# Side-chain changes in an antibody Fv against heat shock protein 15

Target, heat shock protein 15: MPQADDSKPRLDKWLWAARFFKTRSLAKQAVEGGKVHYNGARTKPSKEPKVGDLLKIRQGLDDLEVEIVAISEQRRGAPEAQRLYRESDTSIKKREAAAAQRKALRGNSPATAGRPTKKQRRDIRHFHDQNH

Starting Fv, with heavy (HC) and light (LC) chains each numbered sequentially: VH: EVQLVQSGAEVKKPGSSVKVSCKASGGSFRNYAYSWVRQAPGQGLEWMGGIDPIYGITNYAQKFQGRVTITADESTSTAYMELSSLRSEDTAVYYCARADFLYQGADSWGQGTLVTVSS VL: NFMLTQPHSVSESPGKTVTISCTRSSGDSDIRPVYWYQQRPGSAPTTVIYRNDERPSGVPDRFSGSIDSSSNSASLTISGLKTEDEADYYCQSLDSSLLADVFGGGTKLTVL

Co-folded model of the target and the binder:
Amino acid sequence: MPQADDSKPRLDKWLWAARFFKTRSLAKQAVEGGKVHYNGARTKPSKEPKVGDLLKIRQGLDDLEVEIVAISEQRRGAPEAQRLYRESDTSIKKREAAAAQRKALRGNSPATAGRPTKKQRRDIRHFHDQNH
Amino acid sequence: EVQLVQSGAEVKKPGSSVKVSCKASGGSFRNYAYSWVRQAPGQGLEWMGGIDPIYGITNYAQKFQGRVTITADESTSTAYMELSSLRSEDTAVYYCARADFLYQGADSWGQGTLVTVSS
Amino acid sequence: NFMLTQPHSVSESPGKTVTISCTRSSGDSDIRPVYWYQQRPGSAPTTVIYRNDERPSGVPDRFSGSIDSSSNSASLTISGLKTEDEADYYCQSLDSSLLADVFGGGTKLTVL
């Protein structure tokens, strides 16, 4: 009698259909790993998604907050996938600010850690205009 | 920063209708949901319904089904609530509120509009 | 269908901490975000806690929110109470079966 479970939409399939993850296996792993919160709480890949519910999804370094607008388990092109959800202006602004801050810090990053440095003592870094 | 400015106070007779406006400024109107909440004298907050302008989706509290109509005009960045067949029990302050989504709580509130229903 | 139950009133002395509860009735297994609003006499509500525990810009950090899913409840905690905190406080969440917002009955905070 488990046929009823096969007819229920699943969150991992919805996330894949909405193109948040490239494969359903990656979507399932993301949910199990706590990268997807449903209405503010951790959830399971088998959670039934409903219109009006809120998702917080971590993709790489970004967090997205979206409302489910339509239910589908079919993965189509990007325009159709984008019609399954809406990201809030608040979420867009947060992502853009975080990305700008990461870009600014990356310019200051000692990604070459272990290099002798020179801390950026501005003055100095010392310039060697020692002939001053 | 968003500001929600509502229309002024109104005095109405029983049986009539009132339409309250809520003009939003300082943000993209269509990317937010707008809801209406009323407060009778000495009472708590009571949700009436809301609208998501992108999808044209409205949702109403069952108590007000058939008497309330919530609309939005994107060209003027204004949400409206119309309540018909007014009774003295409808005397209240009516608030509009903005939210990221139709089914979520408010991030901003209008100043309120007093509607008095008396003979 | 579900209700949000708050104590009718609470009181506490300045400088102390108060916690206001907001309990969902049974009937909805999905936990929805909870919002908290402050309403001073004669004023419109303002949002003090957004989505369980976030403070909007301008809200002092002595305001905090939390949820407890095992008891279907949320709490607003105000530490370092000030006389200006005297107000009515409302919680709000979604009734998922009706897709309708529900407010708690409100809590009058008195700072004595």

All structures here are computed models, and all binding outcomes are predictions rather than measurements.

## Step 1: HC Phe101Trp

HC Phe101, in CDR-H3, rests against target Leu54, Val66, Glu67, Arg86 and Ser88. Changing it to tryptophan yields a looser predicted binder. The variant has no reliable pose, but the larger ring plausibly crowds this site.

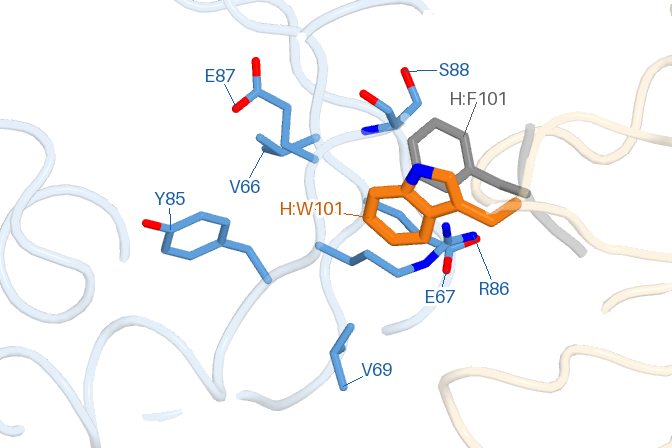
HC Phe101Trp overlaid on the parent pose, with the old side chain gray, the new one orange, and target residues including Val66 and Arg86 blue. Here and below, any dashes link polar atoms that lie close in one sampled model; the discussion ignores those that don't recur across predictions.

## Step 2: HC Asn31Trp and Tyr32Lys

Both CDR-H1 residues touch target Asp89, and HC Asn31 hydrogen-bonds to it and, through its backbone, to target Arg86. The variant's modeled interaction loses strength against the parent sequence. Its placement is uncertain, and either change could disturb the fit around Asp89.

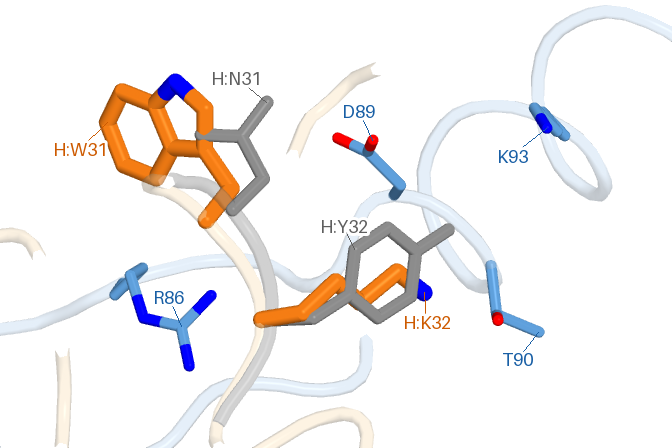
HC Asn31Trp and Tyr32Lys overlaid on the parent pose near target Arg86 and Asp89.

## Step 3: HC Phe101Val and LC Ile31Gln

HC Phe101 lies across the target's strands, while LC Ile31, in CDR-L1, grazes target Asn39. With both changes, the prediction is impaired binding. No dependable pose emerges. Valine may cover too little surface, though the LC change could contribute.

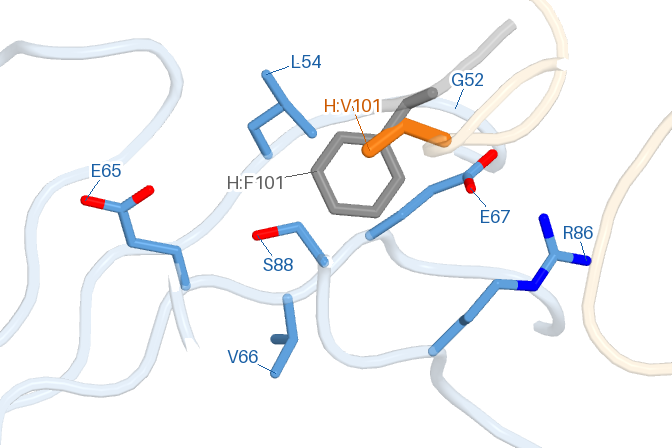
HC Phe101Val beside target Leu54, Val66 and Arg86.

## Step 4: LC Arg32Tyr and Arg51Thr

LC Arg32 (CDR-L1) touches target Asn39 and forms a salt bridge with Asp53; LC Arg51 (CDR-L2) does likewise with target Leu54 and Glu65. Replacing both yields a looser predicted binder. The new contacts are unresolved, but neither neutral replacement can supply a salt bridge.

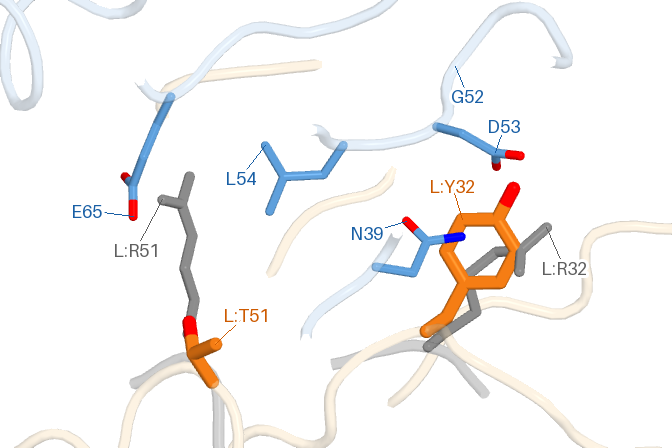
LC Arg32Tyr and Arg51Thr overlaid on the parent pose near target Asp53 and Glu65.

## Step 5: HC Phe101Ile

Isoleucine replaces the ring that contacts target Leu54, Val66 and Arg86. The computed interaction is weaker than the parent's, with no settled pose. Hydrophobicity alone seems insufficient: the site probably favors phenylalanine's size and flat shape.

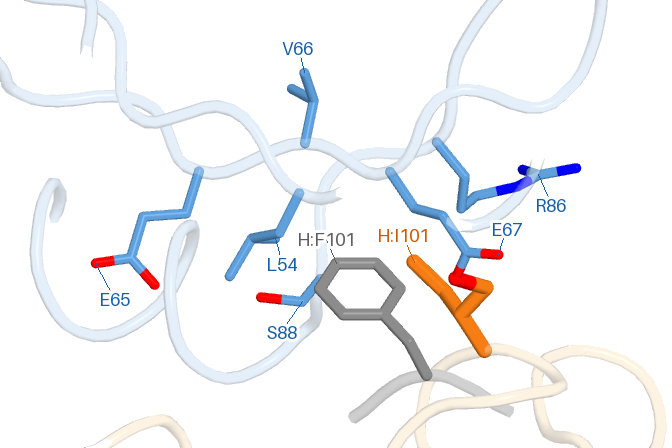
HC Phe101Ile beside target Leu54, Val66 and Arg86.

## Step 6: HC Asp52Val and Asp100Val

HC Asp52 (CDR-H2) forms a salt bridge with target Arg86 but sits near the like-charged Glu67. HC Asp100 (CDR-H3) touches target Ser88 and hydrogen-bonds to Thr90. With two valines, the prediction is a large improvement, and this becomes the parent sequence.

HC Val52 leans on target Arg86, while HC Val100 keeps the Ser88 contact and makes a backbone hydrogen bond to Arg86. The HC Leu102 backbone now bonds to target Glu67, and HC Asn31 trades its bond to target Asp89 for bonds to Arg86 and the Glu87 backbone. Removing negative charge beside an acidic surface probably lets the loops settle, though neither change can be credited alone.

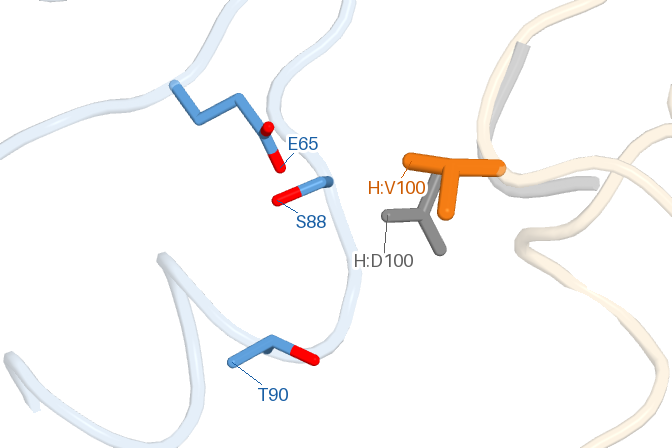
HC Asp100Val beside target Glu65, Ser88 and Thr90.

## Step 7: HC Phe101Met and Tyr103Asn

HC Phe101 now also reaches target Glu65, while HC Tyr103 touches target Gly52 and bonds through its backbone to Glu67. Changing both yields a much looser predicted binder. No trustworthy pose results; losing both rings likely strips CDR-H3 of packing surface.

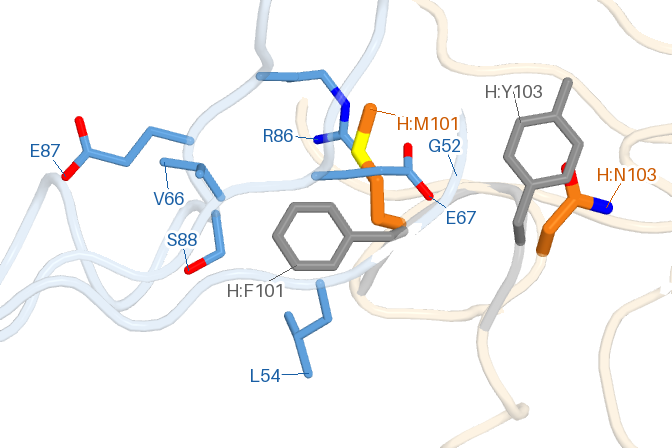
HC Phe101Met and Tyr103Asn overlaid on the parent pose near target Gly52, Val66 and Glu67.

## Step 8: HC Leu102Arg and LC Ile31Leu

The HC Leu102 backbone bonds to target Glu67, and LC Ile31 brushes target Asn39. The variant's modeled interaction loses much of the parent's strength.

HC Arg102 forms a salt bridge with Glu67, HC Asn31 regains its bond to target Asp89, and LC Leu31 remains marginal. However, HC Tyr103 loses its backbone bond to Glu67, and LC Leu94 and Leu99 leave target Gly52 and Val51. A new charge pair apparently cannot repay the disturbed fit.

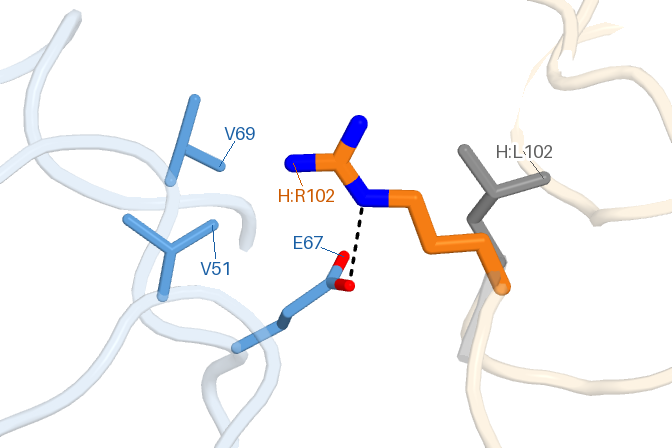
HC Leu102Arg beside target Val51, Glu67 and Val69.

## Step 9: HC Gln104Val

HC Gln104, in CDR-H3, only skims target Gly52 and Leu54. With valine, the prediction is severe impairment, without a reliable pose. Such light contacts do not explain the loss; a branched side chain might distort the loop.

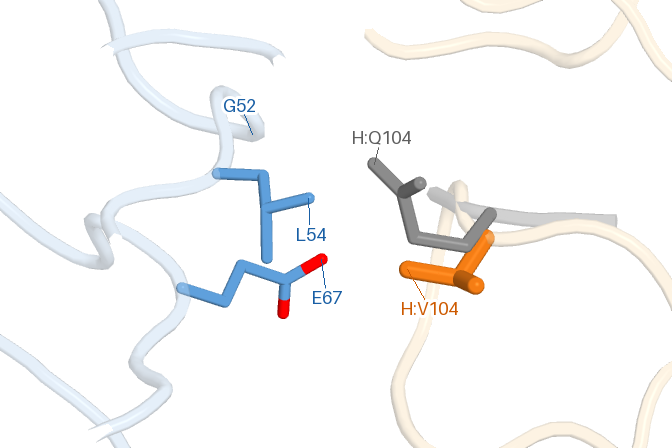
HC Gln104Val overlaid on the parent pose near target Gly52 and Leu54.

## Step 10: HC Val52Asp and Phe101His

HC Val52 rests on target Arg86, part of the patch that HC Phe101 covers. Changing both yields a far looser predicted binder, whose placement is unclear. Renewed repulsion from target Glu67 and a smaller, more polar ring may both contribute.

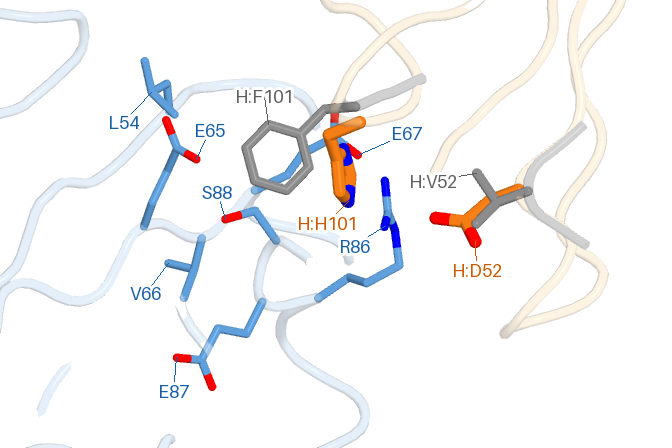
HC Val52Asp and Phe101His overlaid on the parent pose near target Glu67 and Arg86.

## Step 11: HC Ser28Ala and LC Leu94Val

HC Ser28 (CDR-H1) grazes target Asp89 and Lys93, and LC Leu94 (CDR-L3) sits against target Gly52. The computed interaction is far weaker than the parent's.

HC Ala28 still brushes Asp89, but LC Val94 makes no lasting contact. The pose shifts, costing HC Val52 its packing and HC Val100 and Leu102 their backbone bonds. The shorter LC side chain may remove a support, although its effect is not isolated.

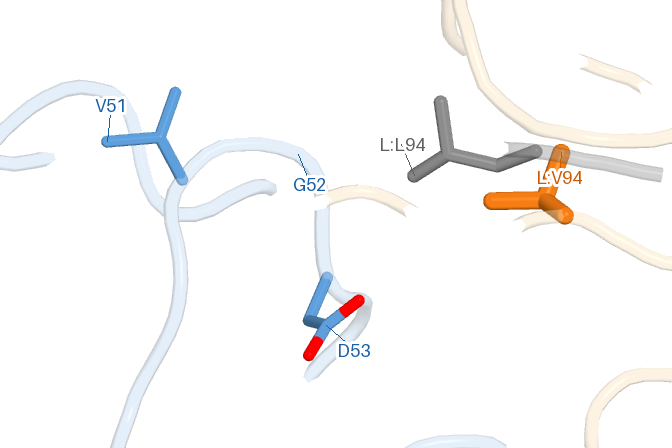
LC Leu94Val beside target Val51, Gly52 and Asp53.

## Step 12: LC Leu94Tyr

Tyrosine replaces the leucine lying against target Gly52. The prediction is improved binding, and the change joins the parent sequence.

LC Tyr94 covers target Val51 and Gly52 and hydrogen-bonds to the Val51 backbone. LC Ser96 gains contact with target Lys50, and HC Asn31 bonds to target Asp89 again. Tyrosine probably suits this exposed backbone by offering both a flat face and a hydroxyl.

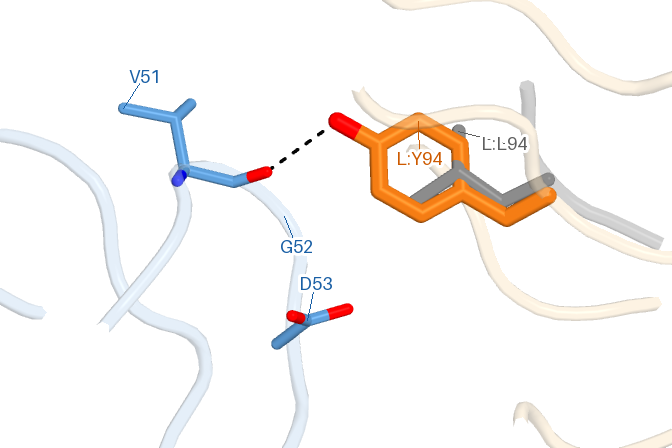
LC Leu94Tyr beside target Val51, Gly52 and Asp53.

## Step 13: HC Asn31Tyr and Leu102Tyr

HC Asn31 hydrogen-bonds to target Arg86, Glu87 and Asp89, and the HC Leu102 backbone to target Glu67. Two tyrosines yield a looser predicted binder. Both keep their backbone bonds and HC Tyr31 still touches Asp89, but asparagine's side-chain bonds vanish. That is a likely cost, though HC Tyr102 may share responsibility.

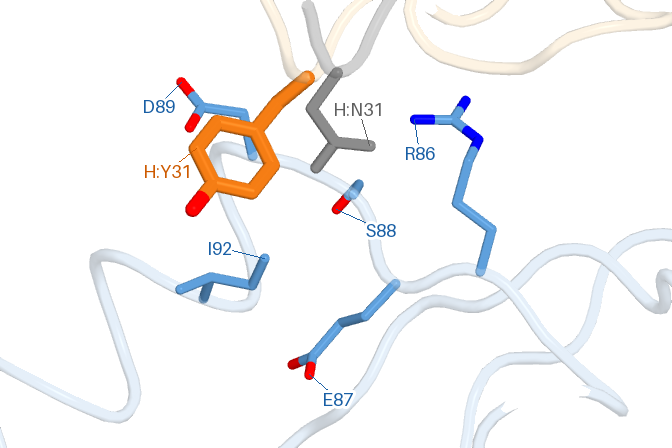
HC Asn31Tyr beside target Arg86, Glu87 and Asp89.

## Step 14: HC Val100Thr

HC Val100 bonds to target Arg86 through its backbone. With threonine, the modeled interaction keeps about the same strength, and the parent retains valine. The bond persists, suggesting that either small, uncharged side chain can support it.

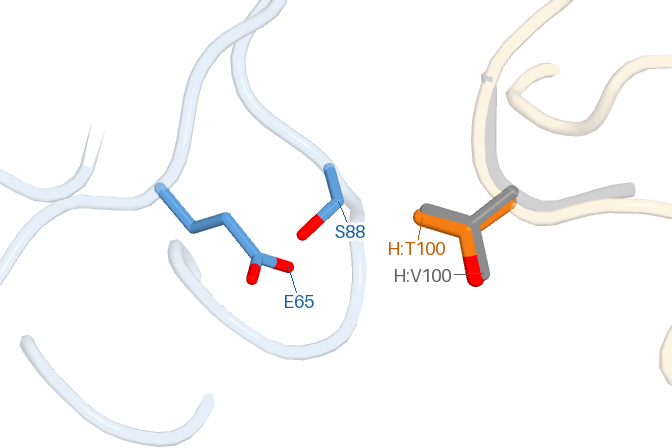
HC Val100Thr beside target Glu65 and Ser88.

## Step 15: LC Arg32Tyr

LC Arg32 forms a salt bridge with target Asp53. If tyrosine alone is introduced, the prediction is severe impairment. No convincing pose remains, and the missing charge pair is the likeliest cause.

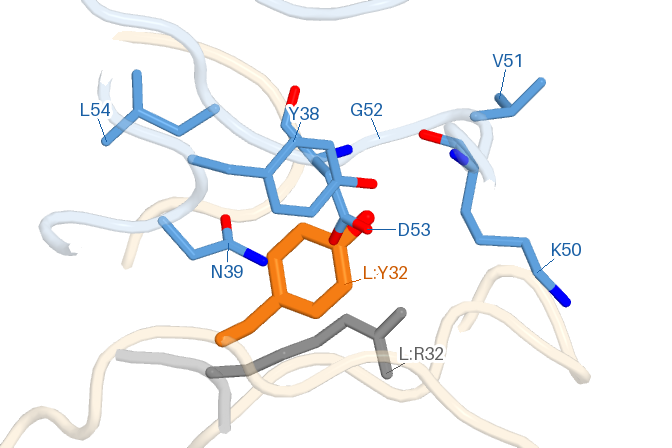
LC Arg32Tyr overlaid on the parent pose near target Asn39 and Asp53.

## What the predictions favor

The best design carries HC Asp52Val, HC Asp100Val and LC Leu94Tyr, and is predicted to bind far better than the start.

Its sequence: VH: EVQLVQSGAEVKKPGSSVKVSCKASGGSFRNYAYSWVRQAPGQGLEWMGGIVPIYGITNYAQKFQGRVTITADESTSTAYMELSSLRSEDTAVYYCARAVFLYQGADSWGQGTLVTVSS VL: NFMLTQPHSVSESPGKTVTISCTRSSGDSDIRPVYWYQQRPGSAPTTVIYRNDERPSGVPDRFSGSIDSSSNSASLTISGLKTEDEADYYCQSYDSSLLADVFGGGTKLTVL

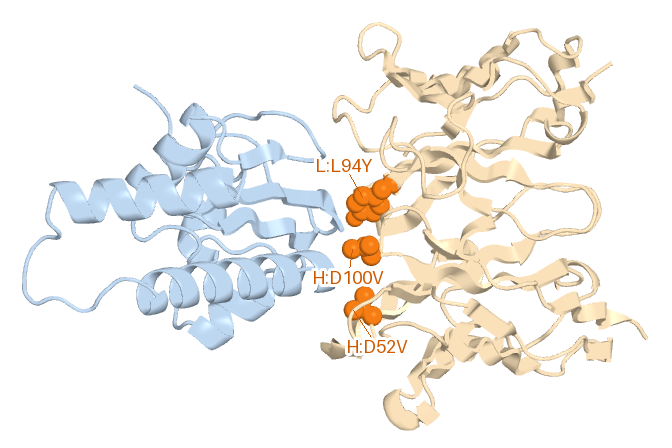
The final complex, with the target pale blue, the binder pale orange and the changed side chains as orange spheres.

The predictions favor phenylalanine at HC 101 against the target's strands, flanked by backbone hydrogen bonds to target Arg86 and Glu67. Small, uncharged residues suit the surroundings: valine at HC 52, and valine or threonine at HC 100. Asparagine at HC 31 supplies a hydrogen-bond network, and glutamine at HC 104 bonds to the target Gly52 backbone in the final model.

On the LC, the models favor tyrosine at 94 against target Val51 and Gly52, and arginine at 32 opposite target Asp53. LC Arg51 probably plays a similar role at target Glu65, though it is never changed alone.

The predictions argue against aspartates at both HC 52 and 100, resizing the HC 101 ring, valine at HC 104, removing the LC 32 charge, and gaining a salt bridge at the expense of backbone bonds and packing.